A histidine in a surface loop of the target, a methyltransferase domain-containing protein from Pseudomonadota, marks the place where a strand and a helix of a 72-residue minibinder meet its surface. All structures and outcomes described here come from computation, and none has been measured experimentally.

Target sequence: MLSHAEVQAVGNPPFSCLDAGCGEGYYLRQLVDAATDTQPLSLMGLDISKWAVLAAAKQDAKQMPLSSWVVGSNAHLPVQTGTLDSVLCMFGFPVVSEFARVLKTEGVLLQVEAGTNHLRELREVIYPTLKPERSTETEVPEGFTHHSRERVSYSLALNGSEEIADLLAMTPHLYRASAEGRARAAALDVLNVTVDVHVAQWRRL

Starting binder sequence: DDDDVVIYIADFDDDDPKILLDDDYYAVELPPGALLVIPKDKELRKEYREELKENGWLDDDDDDDDLLELLR

This is the structural model for those sequences.
């Protein structure tokens, strides 16, 4: 097994990743959990929401600090040009020019967006009228080339109000839910939701 | 200094290297260890203040001086 010293001996720098719109840090924590000891990580989570970033930092401090947590705007990333291996935009607001600026040549933008049916059952509980969603097809962003594109769909059972509340806290729909909608969701014991997402990886030219 | 944030790039003997913060930003440490970045460029702060207002950081009538007070 390669050690940190062996990585240094071959001159490989740590893998760097920015989660642009990181929320409370769920996806960066999953990346850390999936990482092996043979690939050191350099992570930053950025979100404009004060409460999300403070929550992410608080959770990270409890588990030993693994990431930098930054309150800032995707429109003005506080990162030097051409320095990142990867950018995550997970259900976020993409600012393609900034993502292109901060990524190294051959760096990867991972973009995840909601599909037509994503969390439909939860949205039906929260909102009194469910508006039809339009299909959106992600075009190759300027400054990138296609690497991969995939649609992922499956059913997920949420058992107990805690799991439902956790999902609400992780989703963009929280900003639009009324107190009444949140109360309806919190009253549920069980909810089966549809995961329906588009996953795209774009390679920086 | 409270007005500056140092984000370390760990040397090759460190297991926890950090992404380097762009020198064009002020940064303020927020308990419990998060950072708030504020562009040094006054024109970028105009757009940034509007986004901060939309996200509850500033009141609708706050100006650039109110934003810079966060550096203290």
């Amino acid at each position: 097994m390669l050690s940190h010293a062996e990585v240094q001996a071959v001159g490989n720098p740590p893998f760097s990743c920015l989660d642009a719109g990181c929320g409370e840090g769920y996806y960066l924590r999953q990346l850390v959990d999936a990482a092996t000891d043979t690939q050191p990580l350099s992570l930053m989570g950025l979100d404009i929401s004060k409460w999300a970033v403070l929550a992410a930092a608080k959770q990270d401090a409890k588990q030993m600090p693994l990431s930098s947590w930054v309150v800032g705007s995707n429109a003005h990333l506080p990162v030097q040009t051409g320095t990142l291996d990867s950018v995550l935009c997970m259900f976020g607001f993409p600012v393609v020019s900034e993502f292109a600026r901060v990524l190294k040549t051959e760096g990867v933008l991972l973009q995840v967006e909601a599909g037509t049916n994503h969390l439909r059952e939860l949205r039906e509980v929260i909102y009194p009228t469910l508006k039809p969603e339009r299909s959106t097809e992600t075009e190759v962003p300027e400054g990138f080339t296609h690497h991969s594109r995939e649609r992922v769909s499956y059913s997920l059972a949420l058992n107990g109000s805690e799991e439902i509340a956790d999902l609400l806290a992780m989703t963009p729909h929280l900003y639009r839910a009324s107190a009444e909608g949140r109360a309806r969701a919190a009253a549920l014991d069980v909810l089966n939701v549809t995961v329906d997402v588009h996953v795209a990886q774009w390679r920086r030219l | 200094d409270d007005d500056d944030v140092v984000i370390y790039i760990a040397d090759f003997d460190d297991d926890d290297p950090k992404i380097l913060l762009d020198d064009d930003y002020y940064a303020v440490e927020l308990p419990p260890g998060a950072l708030l970045v504020i562009p040094k460029d006054k024109e970028l702060r105009k757009e940034y203040r509007e986004e901060l207002k939309e996200n509850g950081w500033l009141d609708d009538d706050d100006d650039d001086d109110d934003l810079l007070e966060l550096l203290r």

That histidine, His76, is flanked by binder Tyr25, Leu44 and Glu47. Nearby, the binder's third strand pairs with a target strand through backbone hydrogen bonds to Trp69 and Val71. The binder loop from Pro17 to Asp22 lies across target Ser42, Met44 and Pro78 to Gln80, while the binder's first helix runs past target Ser73 and Ile48.

## Mutant 1: I7K/A34K

Lysines replace binder Ile7, a first-strand residue without lasting target contact, and Ala34, which rests on target Trp69 from the third strand. The mutant scores below the starting design. It cannot be placed reliably on the target, so there are no new contacts to interpret. A long, charged side chain may disturb either the binder's fold or the strand pairing.

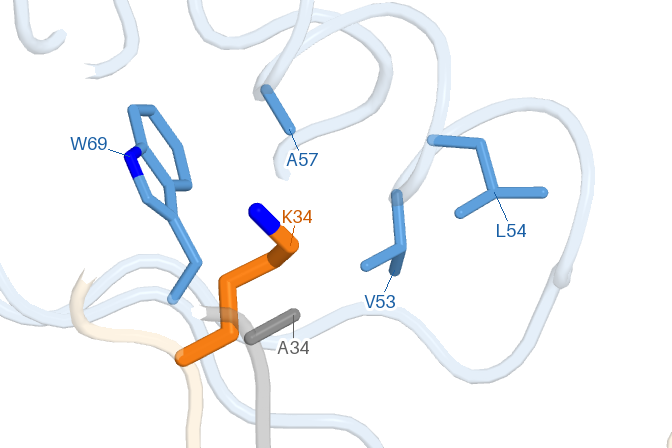
A34K is shown with the old side chain in gray, the new one in orange and target Val53, Leu54, Ala57 and Trp69 in blue. Only one of the repeated predictions is pictured each time, with dashes for its possible hydrogen bonds; the text goes by what most predictions agree on, which may be fewer bonds.

## Mutant 2: K18Q/L36Y

Binder Lys18 only grazes target Ser42, Ser67 and Ser68, whereas Leu36, in the third strand, packs against target Val71. With glutamine and tyrosine in their places, the modelled interface is essentially unchanged, and neither is kept. Gln18 has no lasting contact and Tyr36 still meets Val71. The binder shifts, gaining hydrogen bonds from its Tyr48 but losing the backbone bond from its Val37 to Val71, changes that may cancel.

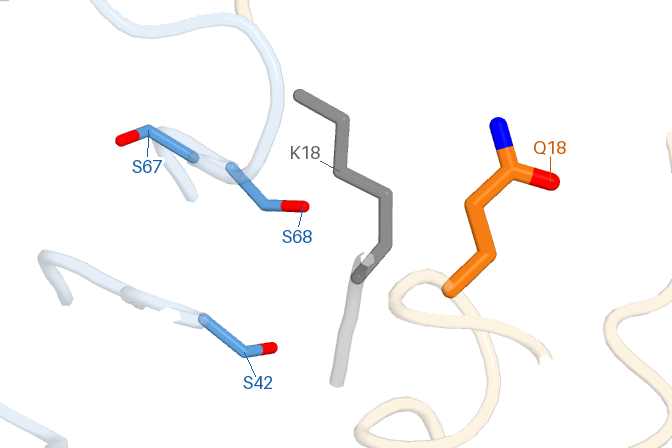
K18Q is shown beside target Ser42, Ser67 and Ser68.

## Mutant 3: A34V

Binder Ala34, which lies against target Trp69, becomes valine. The result is about level with the starting design, which remains the running best. Valine reaches Val53 in a target helix, but the binder moves and its Leu30 and Pro32 lose their hold on that helix. One hydrophobic contact seems to be traded for others.

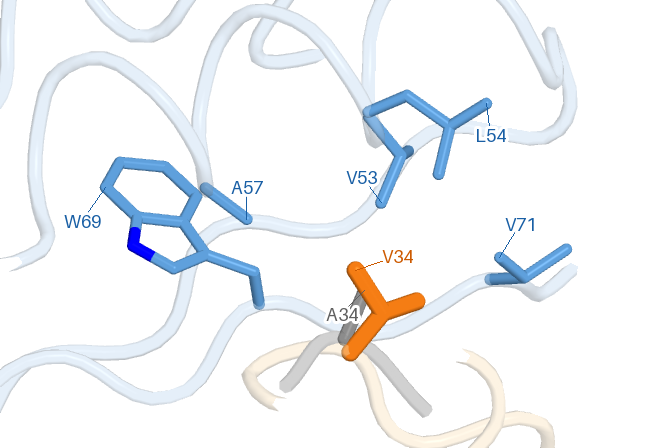
A34V is shown among target Val53, Leu54, Ala57, Trp69 and Val71.

## Mutant 4: Y25F

In the binder's second strand, Tyr25 packs against target His76, Leu77 and Pro78 and hydrogen-bonds to the His76 backbone. When phenylalanine removes its hydroxyl, the modelled interface improves, and Y25F is carried forward. The ring keeps its packing, while binder Tyr48 gains a hydrogen bond to the target Ser73 backbone, and binder Glu47 and Lys18 settle against target His76 and Leu66, respectively. The ring appears to be the useful part, and losing the hydroxyl may let its neighbours fit more closely.

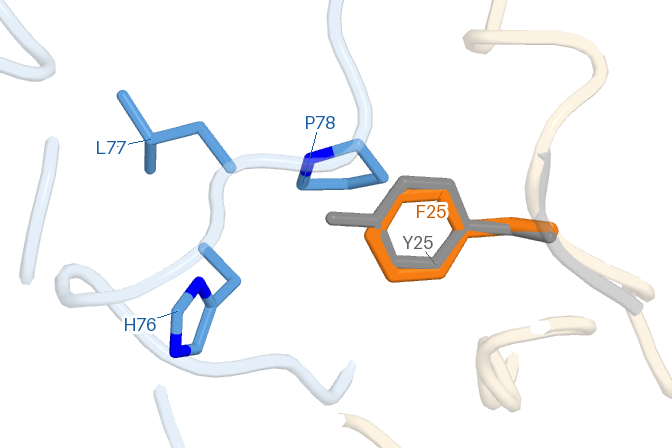
Y25F is shown with target His76, Leu77 and Pro78.

## Mutant 5: L35A/W57L

Both substitutions shrink binder side chains: Leu35 covers target Val70 within the strand pairing, and Trp57, in a loop, lies on target Lys50 and Val71. The modelled interface deteriorates relative to the running best. Ala35 keeps the backbone hydrogen bonds but no longer reaches Val70, and Leu57 touches target Ser49 instead of the former partners. Lost hydrophobic coverage is a likely cause, though neither substitution is tested alone.

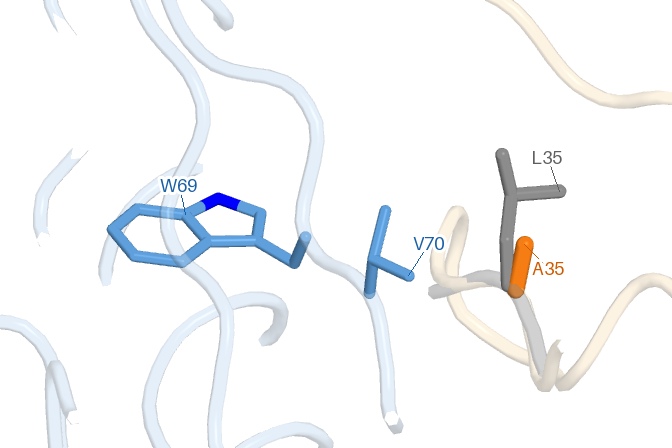
L35A is shown opposite target Trp69 and Val70.

## Mutant 6: L21Y

Tyrosine replaces Leu21, a binder loop residue in contact with target Pro78. This mutant scores below the running best. Tyr21 merely brushes target Gln80, and binder Asp22 and Leu35 lose their packing on target Val79 and Val70. The larger, polar-tipped ring probably fits poorly in the nonpolar space beside Pro78.

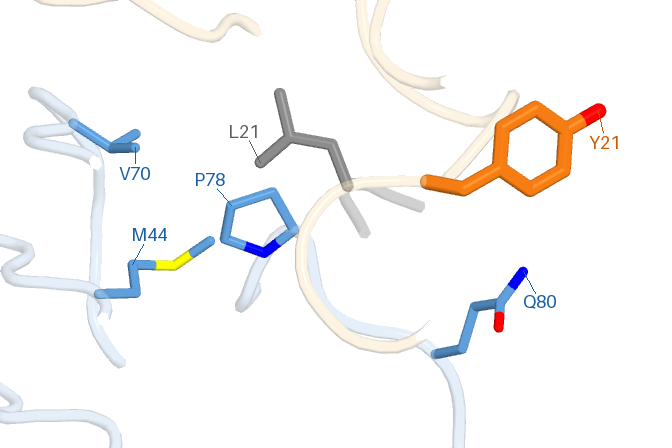
L21Y is shown near target Met44, Val70, Pro78 and Gln80.

## Mutant 7: P17V

Binder Pro17, which touches target Leu66 in the running best, is changed to valine. The modelled interface deteriorates. Val17 packs against target Phe15 and Ser42, with a backbone hydrogen bond to the latter, but the binder shifts and its Lys18, Ile19 and Leu35 all lose contacts. Proline's restricted backbone may help hold the loop in a favorable shape.

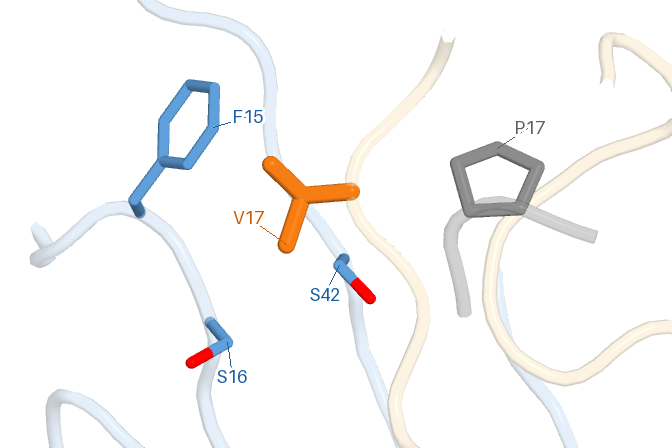
P17V is shown with target Phe15, Ser16 and Ser42, the old binder being laid onto the new pose.

## Mutant 8: D4M/E51D

Methionine replaces binder Asp4, which has no regular target partner, and aspartate replaces Glu51, a helix residue that packs against target Ile48 and hydrogen-bonds to Ser73. Together they score below the running best. Met4 finds no partner either, while Asp51 keeps Ile48 but loses the hydrogen bond. The shorter side chain plausibly cannot reach Ser73, although an effect of D4M is not excluded.

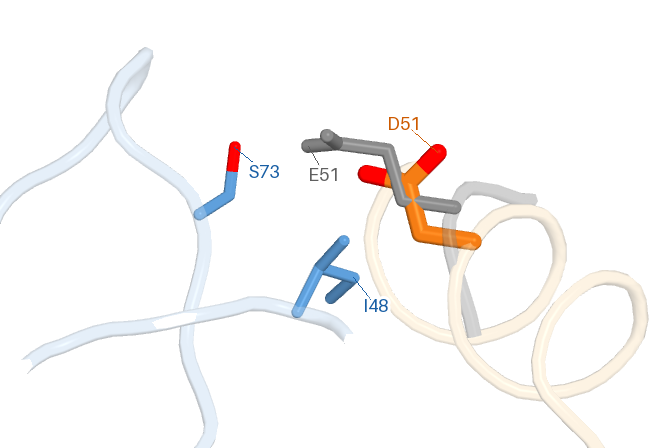
E51D is shown next to target Ile48 and Ser73.

## Mutant 9: Y48T

From the binder's first helix, Tyr48 lies over target Gly72, Ser73 and His76 and hydrogen-bonds to the backbones of Ser73 and His76. With threonine here, the modelled interface deteriorates sharply. Thr48 hardly reaches His76, and a new contact between binder Leu52 and target Ile48 does not compensate. Threonine has a hydroxyl too, but is apparently too short to deliver it or to cover the loop.

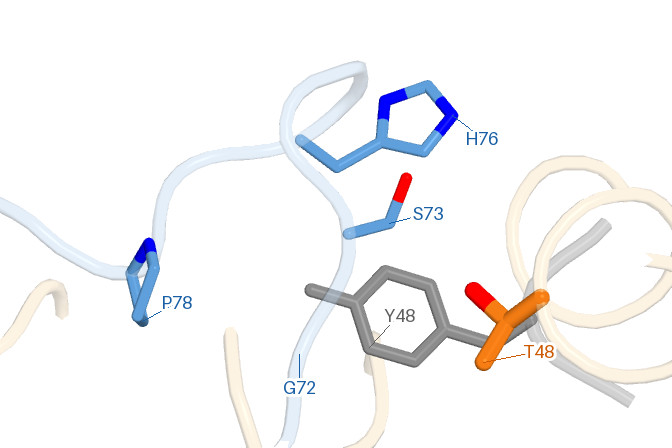
Y48T is shown with target Gly72, Ser73, His76 and Pro78.

## Mutant 10: E51Y

Tyrosine takes the place of binder Glu51, the partner of target Ile48 and Ser73. The mutant scores below the running best. Its ring packs against both residues without hydrogen-bonding to Ser73, and binder Tyr48 loses contact with target Gly72, although the binder loop gains backbone bonds to target Gln80. Both replacements of Glu51 forfeit its bond to Ser73, suggesting that packing alone is insufficient here.

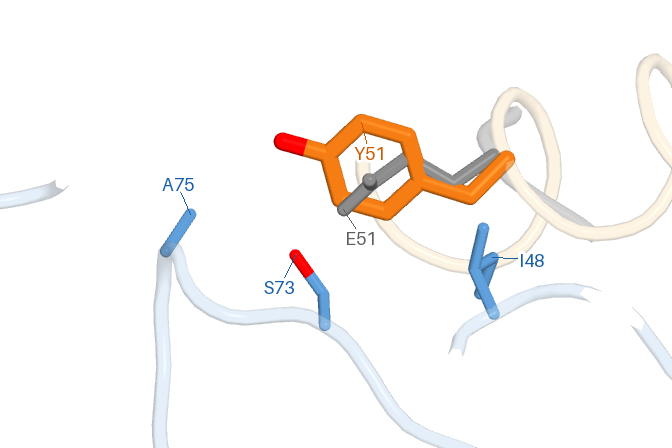
E51Y is shown beside target Ile48, Ser73 and Ala75.

## Mutant 11: L44I

Binder Leu44, which meets target His76 from the first helix, becomes its isomer isoleucine. This scores above the running best, so L44I joins Y25F. Ile44 still packs against His76, and binder Asp22 gains a contact with target Gln80. Branching nearer the backbone may adjust the fit, but the contacts offer no clear explanation.

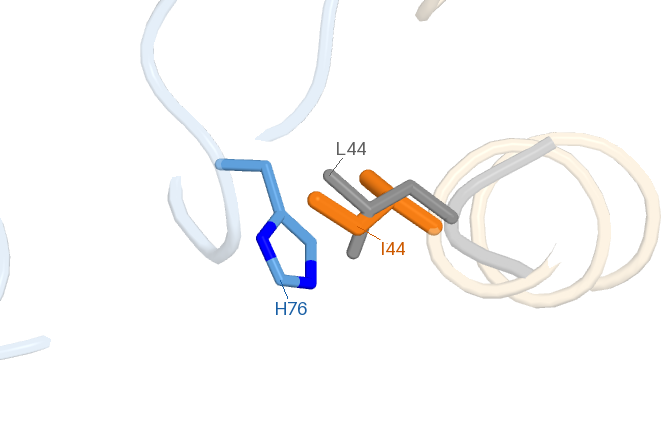
L44I is shown against target His76.

## Mutant 12: D22L/Y48I

Binder Asp22 forms a backbone hydrogen bond with target Pro78 and packs along Pro78 to Gln80, while Tyr48 covers and hydrogen-bonds to the His76 loop. Replacing them with leucine and isoleucine puts the mutant far below the running best. Leu22 only skims Pro78, Ile48 of the binder retains just the Ser73 packing, and the binder shifts, its loop moving from target Ser42 toward Gln80. Losing the hydrogen bonds at both positions probably contributes, in proportions that cannot be separated.

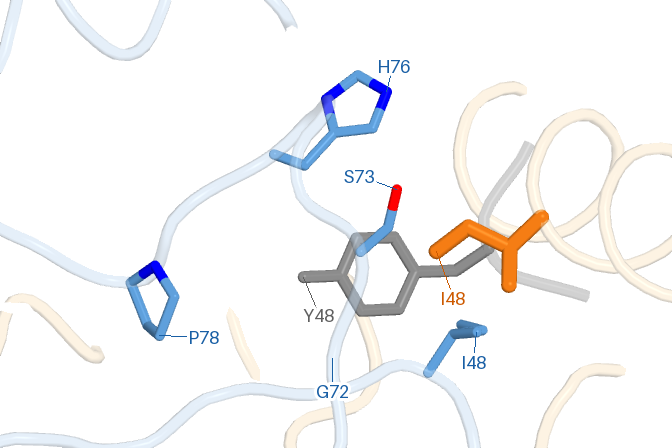
Y48I is shown with target Ile48, Gly72, Ser73, His76 and Pro78.

## Mutant 13: D24N

Asparagine neutralizes binder Asp24, a loop residue with no persistent target contact. The modelled interface holds about steady, and the substitution is not retained. Asn24 is likewise unengaged, and binder Asp22 loses its contact with target Gln80. The charge at position 24 seems to matter little.

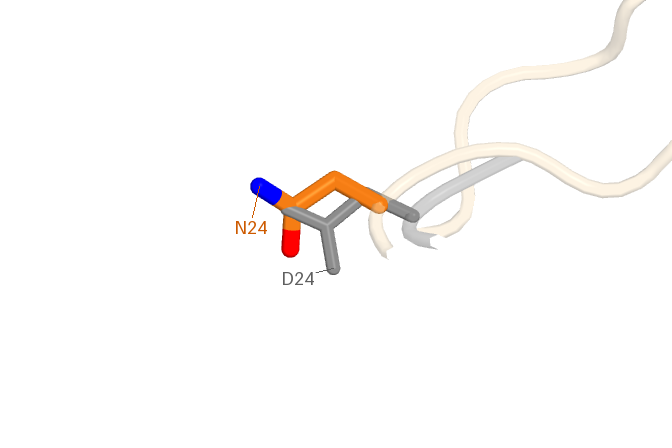
D24N is shown with no target residue close enough to be drawn.

## Mutant 14: L21E

Binder Leu21, resting on target Pro78, is exchanged for glutamate. The modelled interface deteriorates. Glu21 lies against target Gln80 instead, and as the binder shifts, its Pro17 loses the hydrogen bond to target Ser42 and its Ile19 leaves Ser42 and Leu43. As with tyrosine, a polar group seems ill suited to this hydrophobic patch.

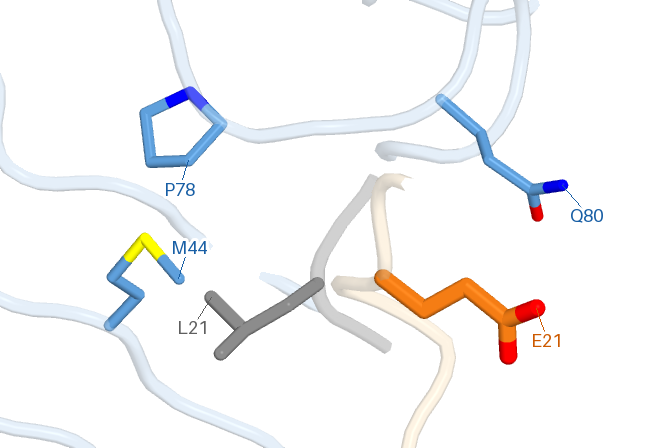
L21E is shown near target Met44, Pro78 and Gln80.

## Mutant 15: Y48M

Flexible, nonpolar methionine replaces binder Tyr48 over target Gly72, Ser73 and His76. The mutant scores far below the running best. Met48 makes only glancing contact with target Val71 and Gly72, and the hydrogen bonds to the loop are gone. Every replacement tried here removes both ring and hydroxyl, so tyrosine appears important, but the share owed to each feature is unknown.

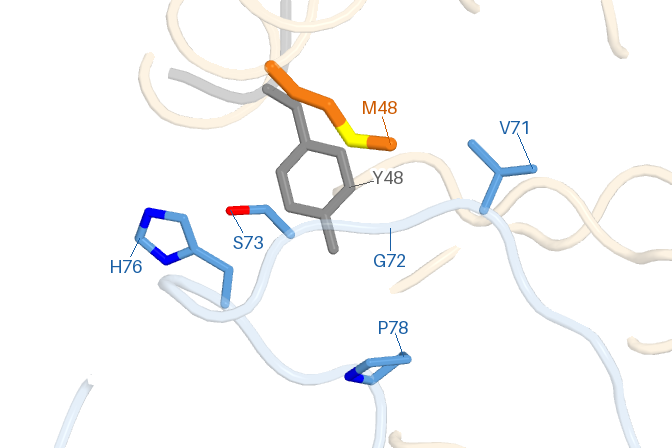
Y48M is shown among target Val71, Gly72, Ser73, His76 and Pro78.

## Mutant 16: L20P/A34V

Proline replaces binder Leu20, which lightly brushes target Pro78 to Gln80, and valine again replaces Ala34 beside target Trp69. The modelled interface improves, and both substitutions enter the running best. The binder shifts, with Pro20 just grazing Pro78 and Val34 packing against target Val53 and Leu54, while binder Leu30 leaves Leu54. Proline may stiffen the loop as valine fills space against the helix. A34V alone made little difference, but on an earlier background, so the gain cannot be assigned to L20P.

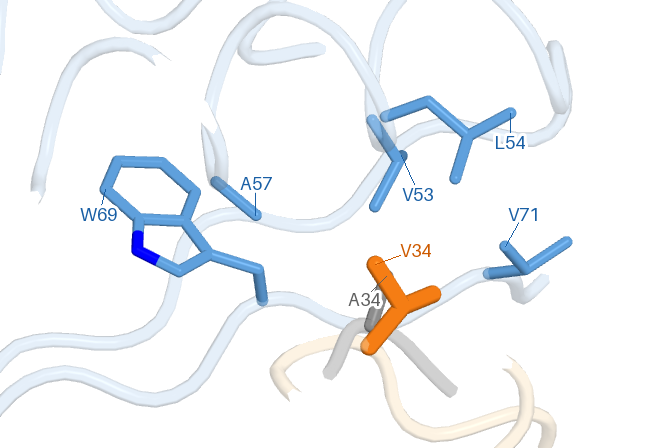
A34V is shown with target Val53, Leu54, Ala57, Trp69 and Val71.

## Mutant 17: L21F/W57F

Phenylalanine replaces both binder Leu21, on target Pro78, and Trp57, on target Lys50 and Val71. The mutant scores about the same as the running best and is not adopted. Phe21 keeps Pro78, adds target Met44 and Val70, and forms a backbone hydrogen bond to Gln80, while Phe57 preserves the tryptophan's partners. Contacts lost by binder Asp22 and Leu35 may offset these gains. The contrast with L21Y hints that polarity matters more than size at position 21.

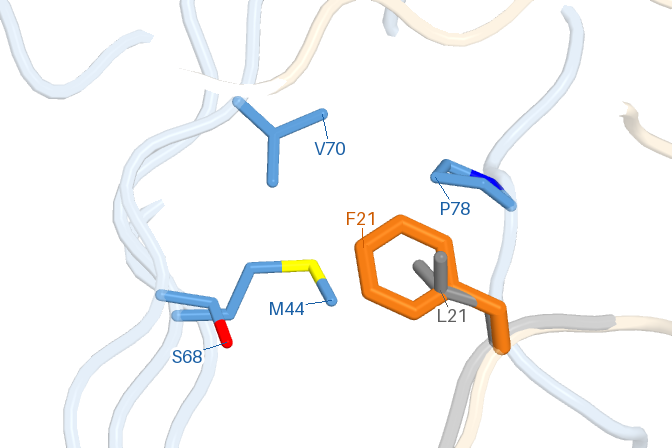
L21F is shown beside target Met44, Ser68, Val70 and Pro78.

## Mutant 18: V37A

In the binder's third strand, Val37 packs against target Val70 and Pro78 and pairs with the Val71 backbone. Trimming it to alanine leaves the modelled interface much as it was, and the running best keeps valine. Ala37 retains the backbone bond and Pro78. It loses Val70, as does binder Leu35, but binder Leu21 now reaches that residue and may compensate.

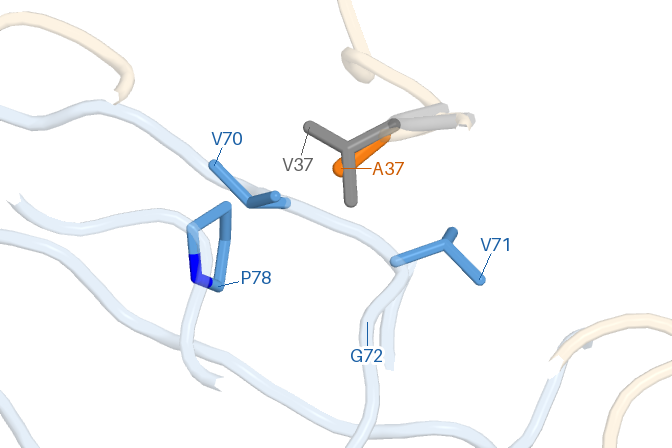
V37A is shown with target Val70, Val71, Gly72 and Pro78.

## The final design and the target's preferences

The best design overall is mutant 16, which carries L20P/Y25F/A34V/L44I. It scores far above the starting design, and its interface is predicted with confidence.

Final binder sequence: DDDDVVIYIADFDDDDPKIPLDDDFYAVELPPGVLLVIPKDKEIRKEYREELKENGWLDDDDDDDDLLELLR

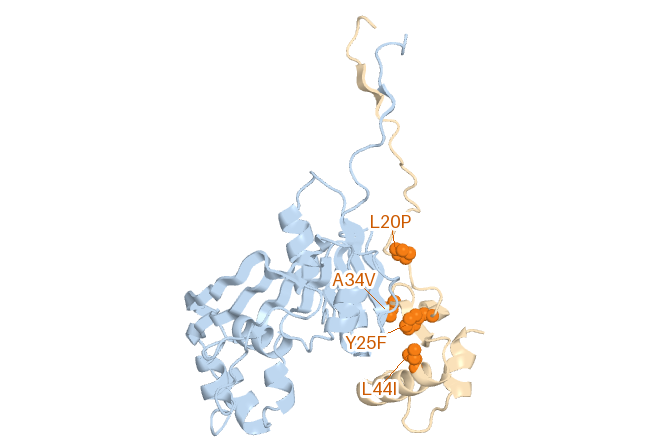
The final complex is shown with the target in pale blue, the binder in pale orange and the side chains that differ from the start as orange spheres.

Above all, the predictions favor tyrosine at binder position 48, where it covers the target's His76 loop and hydrogen-bonds to its backbone. Around His76 they prefer phenylalanine to tyrosine at binder position 25 and isoleucine to leucine at 44, with glutamate at 51 to reach target Ser73.

Binder positions 35 and 37 supply the modelled backbone pairing with target Trp69 and Val71, and alanine is tolerated at 37. Evidence from paired substitutions, which is less certain, favors leucine at 35, an aromatic residue at 57, and valine at 34 together with proline at 20. In the binder loop, the predictions favor proline at 17 and a nonpolar side chain at 21. Binder Ile19 fills the patch around target Met44, Val79 and Leu84, though it is never varied.

The changes to avoid, on these predictions, are small or aliphatic replacements for Tyr48, polar or charged groups at 21, and residues at 51 that give up the hydrogen bond to target Ser73.